A tyrosine on a loop marks the binding site on this target, a YubB ferredoxin-like domain-containing protein from Bacteroidota. The site also takes in several strands and a helix, and is rich in acidic side chains.

Target sequence: MANWCSNTVVFEGKPEAITQIQQLFQILKEKEEQAEEGQLPDFSDSTNGGYFFNIYWNEGDEGNFQYETKWSPNSEILRSIADRYQVDFVQDYEEMGNGIYGRATYQNGILDDVCLSDEDIEAYDFDEDTDTYHFEGETYESDCEILETLLERKLSLL

Starting minibinder, 93 residues: SLSPMHKQVKRDLKRRLQMFMEHRGFRVKFLPSEKPDVIVAEVTNKKGEKFDYNIRLTQRGDKFSAVLTSSNPNPKATKIILEFLKLFLKPYQ

Structure prediction before any mutation:
Amino acid sequence: MANWCSNTVVFEGKPEAITQIQQLFQILKEKEEQAEEGQLPDFSDSTNGGYFFNIYWNEGDEGNFQYETKWSPNSEILRSIADRYQVDFVQDYEEMGNGIYGRATYQNGILDDVCLSDEDIEAYDFDEDTDTYHFEGETYESDCEILETLLERKLSLL
Amino acid sequence: SLSPMHKQVKRDLKRRLQMFMEHRGFRVKFLPSEKPDVIVAEVTNKKGEKFDYNIRLTQRGDKFSAVLTSSNPNPKATKIILEFLKLFLKPYQ
Repeated sequence: MANWCSNTVVFEGKPEAITQIQQLFQILKEKEEQAEEGQLPDFSDSTNGGYFFNIYWNEGDEGNFQYETKWSPNSEILRSIADRYQVDFVQDYEEMGNGIYGRATYQNGILDDVCLSDEDIEAYDFDEDTDTYHFEGETYESDCEILETLLERKLSLL
Repeated sequence: SLSPMHKQVKRDLKRRLQMFMEHRGFRVKFLPSEKPDVIVAEVTNKKGEKFDYNIRLTQRGDKFSAVLTSSNPNPKATKIILEFLKLFLKPYQ
């Protein structure tokens, strides 16, 4: 069974470009549902994978998508989309089974991908007996807030 | 006593739900639960109004299902959580 990486992307650009990207993702979603397999844009290089699965967005919220990829995020595929439509993006991704948690930002042609290291994640502990997390003297029912804090701190050092 | 797989799926559900909801304008906070197979969530909208949700996650073999309940729901949040659960549980059907 593949480990699913959760992705959220927000594209930023001219309204025309965002509408075209919305149409692209509509096509990808329809093809994925019909074929029951991951999809790539027709113009994408398939050599390194990065297929989109389980594509979702809120109605009326153009340019903001959620989807899954196998094992790892697909930032280079998003870069190819952004280059084609001349837009920027922010991608948040998570696959904590393999300790993957991060944010890729593409702005003005520069891809800046910041991911938590194993050392960063060691800043908190999981208590298997209570099913809780311990971080900086506090107890949490989920590691979401801890991971957000760690990533925000790492991003602020740039 | 939940199985290791059940515990892992529960942890993944909580993390992914929180991410899913935050991008849709709802903050999620998980609260302690008296039952290990129930996830207790407090959902807050942009106005600061709070809503309560319980998700019972049930394992049967390698398959999982979920039941969403609430005593104080928000219609938009309920729809979003139900769509999330459909997407999240797809590999476990």

Every structure and binding outcome here is computed; none comes from measurement. Each variant is compared with the running best, initially the starting design.

## Variant 1: F30R

Binder F30, on the first strand, rests against target S142. What happens with arginine here?

Result: The predicted effect is strongly negative. The model cannot place the binder with confidence, so new contacts are unknown. Despite the acids nearby, this position may need a hydrophobic side chain.

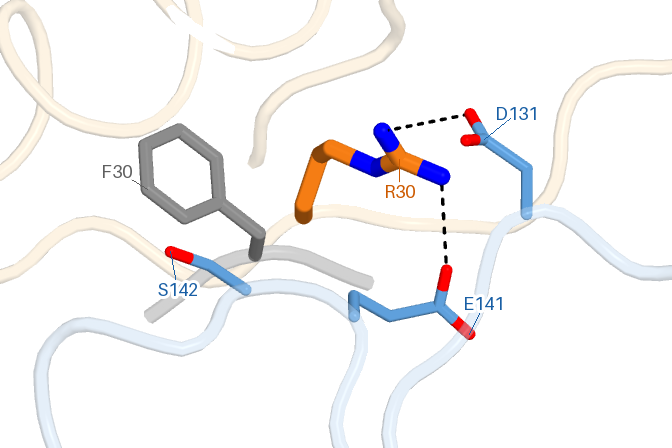
F30R near target D131, E141 and S142, with the old side chain gray, the new one orange and target residues blue. Here and below, any dashes link polar atoms that lie close in one sampled model; the text follows the consensus of the predictions, so the two can differ.

## Variant 2: R16L

On the binder's first helix, R16 forms salt bridges with target E68 and E94 and hydrogen-bonds to the W4 backbone. How does leucine compare?

Result: The variant is a poorer predicted binder, with no reliable placement. Leucine has neither a charge nor a side-chain hydrogen-bond donor, which probably explains the loss.

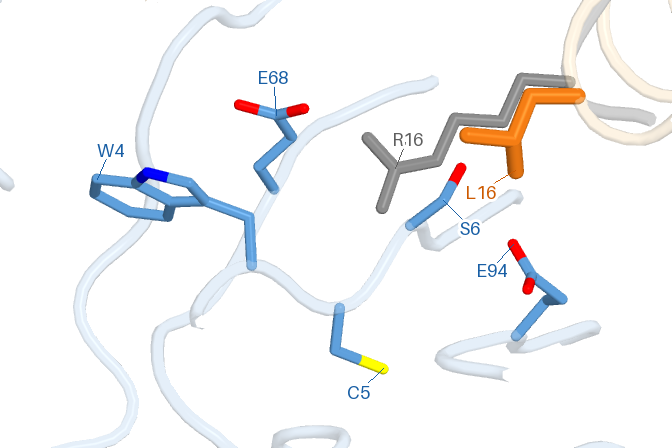
R16L with target W4, S6, E68 and E94.

## Variant 3: F30Y

Tyrosine adds a hydroxyl to the ring of binder F30, which touches target S142. Does that matter?

Result: The modelled interaction is essentially unchanged, and the edit is not kept. Y30 lies against target E141 and S142, suggesting that the ring still serves while the hydroxyl adds little.

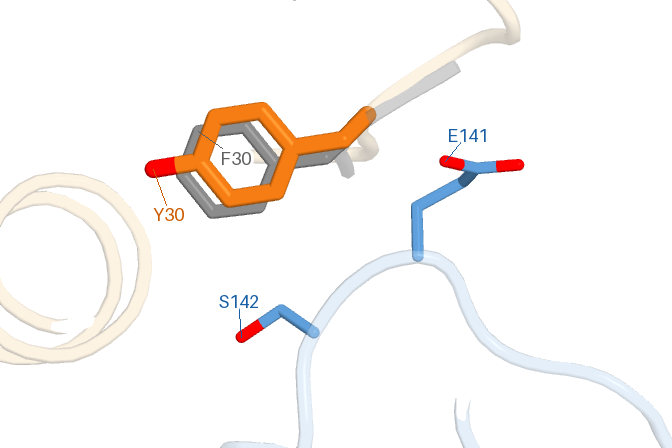
F30Y beside target E141 and S142.

## Variant 4: R16M

Binder R16 reaches target W4, E68 and E94. What follows from methionine, also long and flexible?

Result: This variant is less likely to bind, by the model, and its position on the target is uncertain. Flexibility apparently cannot replace arginine's charged tip.

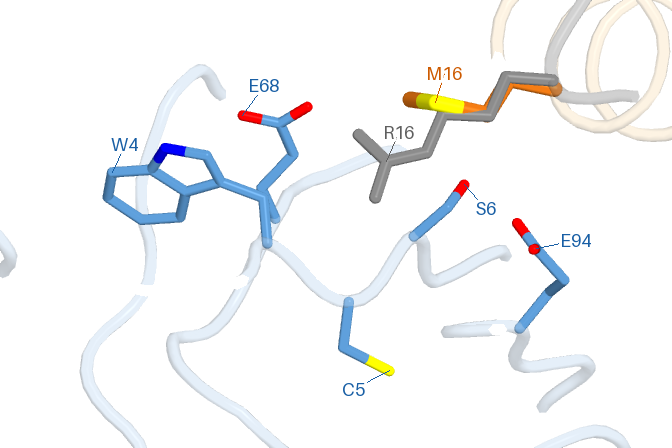
R16M among target W4, S6, E68 and E94.

## Variant 5: R24L

R24, on the binder's first helix, lies against the target's loop tyrosine, Y56, and against N58, and hydrogen-bonds to Q66. What does leucine do here?

Result: The modelled interaction gets much stronger, and R24L enters the running best. L24 still touches Y56 and N58 but gives up the hydrogen bond. A compact hydrophobic group probably suits the tyrosine's surroundings better than a charge that is costly to shield from water.

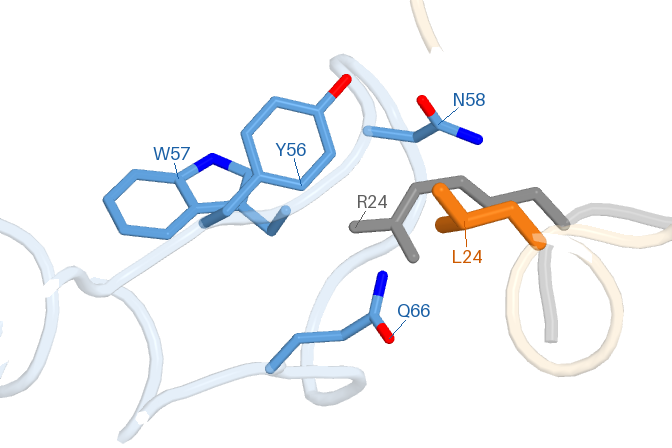
R24L with target Y56, N58 and Q66.

## Variant 6: R16M with L24 in place

Binder R16 now hydrogen-bonds to target S6 as well as W4, and still pairs with E68 and E94. How does methionine fare in this setting?

Result: The predicted effect is negative. M16 only grazes S6, E68 and E94. Binder F30 gains contact with target E141, but that seems too little to offset the lost salt bridges and hydrogen bonds.

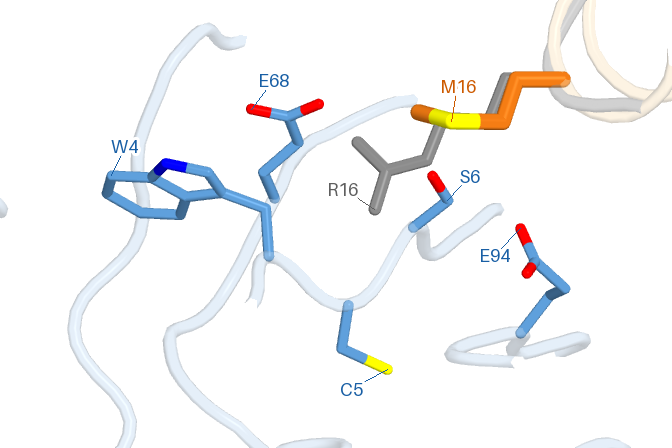
R16M near target W4, S6, E68 and E94.

## Variant 7: L87R

L87, on the binder's second helix, touches target N54. What changes with arginine?

Result: The predicted effect is neutral, so leucine stays. R87 contacts target N54 and Y56 and hydrogen-bonds to the N54 and I55 backbones. These gains may be cancelled by the nearby positive charge of target K29 and the loss of binder K90's hydrogen bond to N54.

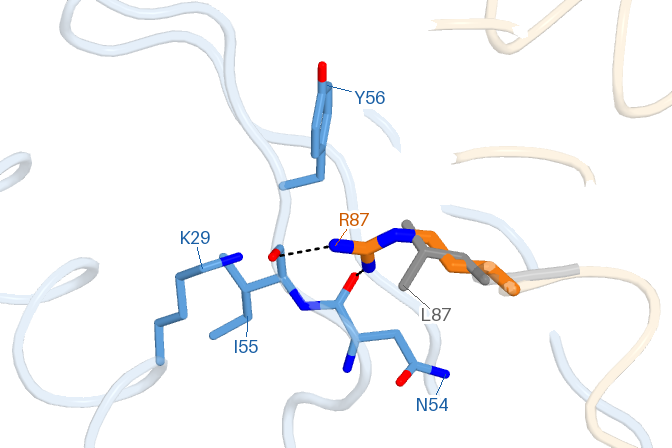
L87R with target K29, N54, I55 and Y56.

## Variant 8: F20L

F20, on the binder's first helix, sits against target Y56 and Q66, with a backbone hydrogen bond to the latter. What if leucine takes its place?

Result: The modelled interaction gets weaker. L20 touches both residues but lacks the hydrogen bond, and binder H23, L24 and L87 lose contact with target Q66, Y56 and N54, respectively. The larger ring may keep this whole patch seated.

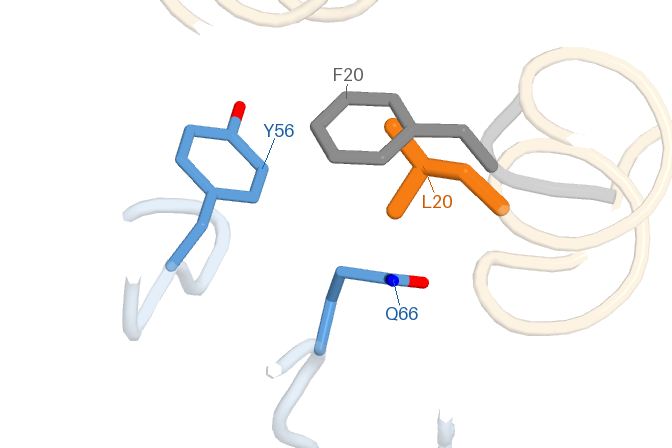
F20L beside target Y56 and Q66.

## Variant 9: M19V

M19, also on the binder's first helix, contacts target S6, T8, D92 and Y93. How does valine do?

Result: The edit makes a poorer predicted binder. V19 just brushes target T8, Q66 and C144. Binder H23 gains contact with target N64, but binder R16 loses its bond to S6, and P32 its contact with target E141. Valine is probably too short to reach the target's strands.

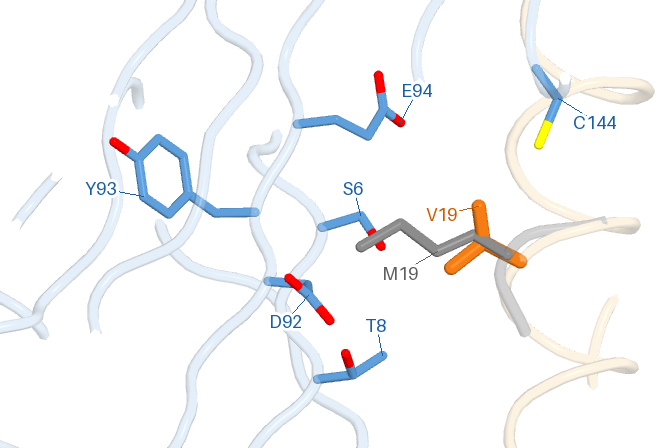
M19V with target S6, T8, D92, Y93 and C144.

## Variant 10: E83D

E83, on the binder's second helix, leans on target Y56. What comes of shortening it to aspartate?

Result: The predicted effect is positive, and the running best becomes R24L+E83D. D83 keeps the contact and adds a hydrogen bond to Y56, which binder L87 now touches too. The shorter chain likely positions its carboxylate better for the tyrosine.

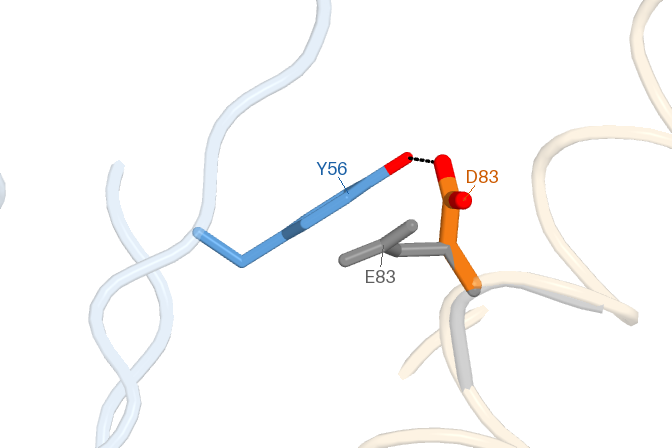
E83D next to target Y56.

## Variant 11: R60H

R60, on the binder's third strand, makes no consistent contact with the target. Does histidine make a difference?

Result: The variant is about as likely to bind, by the model, and is not kept. H60 likewise has no lasting target contact, the probable reason. Binder M19 loses contact with target T8 at no evident cost.

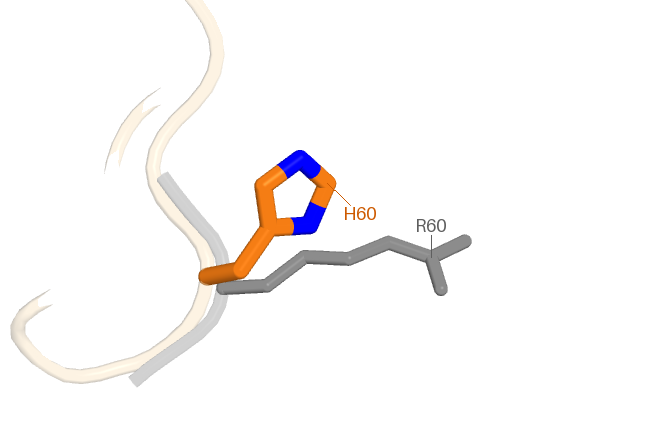
R60H, with no target residue close enough to draw.

## Variant 12: L87V

Binder L87 now rests on target N54 and Y56. What is the effect of the smaller valine?

Result: The modelled interaction holds steady, and leucine remains. V87 touches only N54, while contacts elsewhere are both gained and lost. With arginine also neutral, this position appears tolerant.

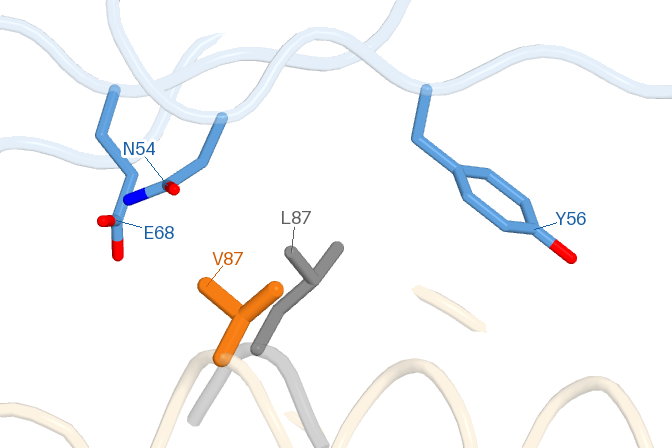
L87V with target N54, Y56 and E68.

## Variant 13: F20L with D83 in place

Binder F20 still meets target Y56 and Q66. How does leucine fare now that binder D83 bonds to that tyrosine?

Result: By the model, the variant is less likely to bind. L20 keeps both contacts but again lacks the backbone hydrogen bond. Binder K14 and H23 lose packing against target E141 and Q66, and binder R16 loses its salt bridge to E94. The ring again seems to support contacts beyond its own.

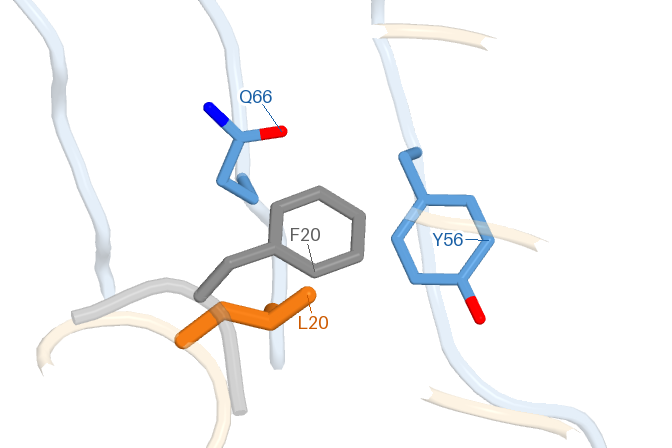
F20L against target Y56 and Q66.

## Variant 14: I80F

I80, on the binder's second helix, only skims target Y56 and N58. What happens with phenylalanine?

Result: This is a better predicted binder, and I80F joins the running best. F80 settles against N58, presumably thanks to its longer reach. Elsewhere the picture is mixed: binder R16 gains packing with target W4 but loses its E94 salt bridge, while binder K14 and L24 lose packing with target E141 and N58.

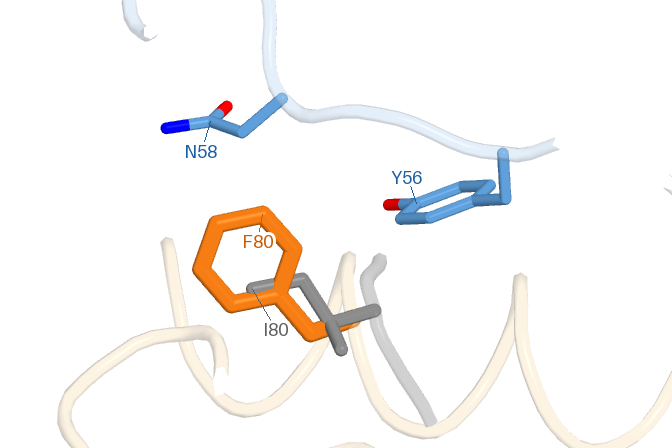
I80F near target Y56 and N58.

## Variant 15: F30I

Binder F30 lies against target S142. How does branched isoleucine compare with the ring?

Result: The modelled interaction gets stronger, and the edit is kept. I30 contacts target E141 and S142. Binder R16 regains its salt bridge to target E94 and bonds to that residue's backbone, though it loses its S6 hydrogen bond and W4 packing. A smaller hydrophobic side chain may let the first helix sit more favorably.

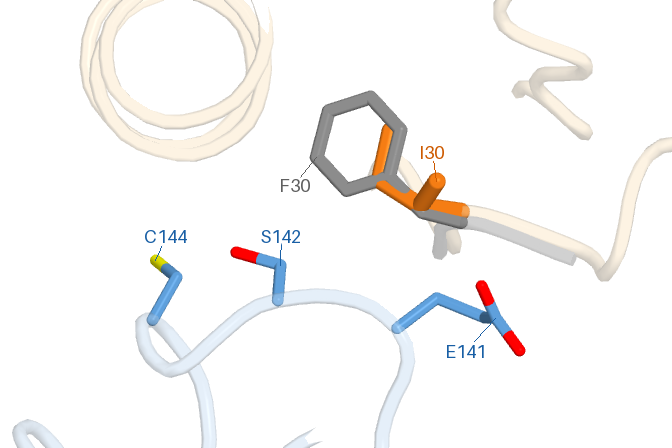
F30I with target E141, S142 and C144.

## What the predictions favor

The overall best is R24L+F30I+I80F+E83D, a far better predicted binder than the start, with a confidently modelled interface.

Final sequence: SLSPMHKQVKRDLKRRLQMFMEHLGFRVKILPSEKPDVIVAEVTNKKGEKFDYNIRLTQRGDKFSAVLTSSNPNPKATKFILDFLKLFLKPYQ

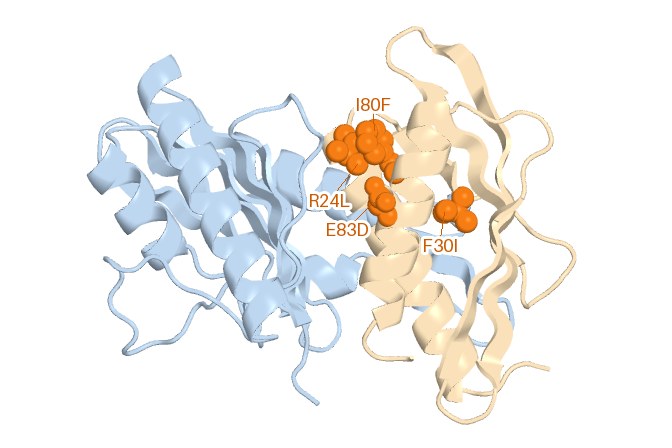
The final complex, with the target pale blue, the binder pale orange and side chains that differ from the start as orange spheres.

The binder's first helix carries most of the interface. The predictions favor arginine at 16 for target E68 and E94, a long methionine at 19, and an aromatic ring at 20 against target Y56 and Q66. Binder R11 and R15 also form salt bridges, though no variant tests them.

Around target Y56 and N58, the model prefers leucine at binder position 24, phenylalanine at 80 and a short, hydrogen-bonding aspartate at 83. Against target E141 and S142, it prefers isoleucine at 30 to an aromatic ring. Binder positions 60 and 87 tolerate the edits tried.

The predictions argue against removing the charge at 16, shrinking 19 or 20, or placing arginine at 24 or 30. Even on this acidic target, the value of a positive charge depends on where it sits.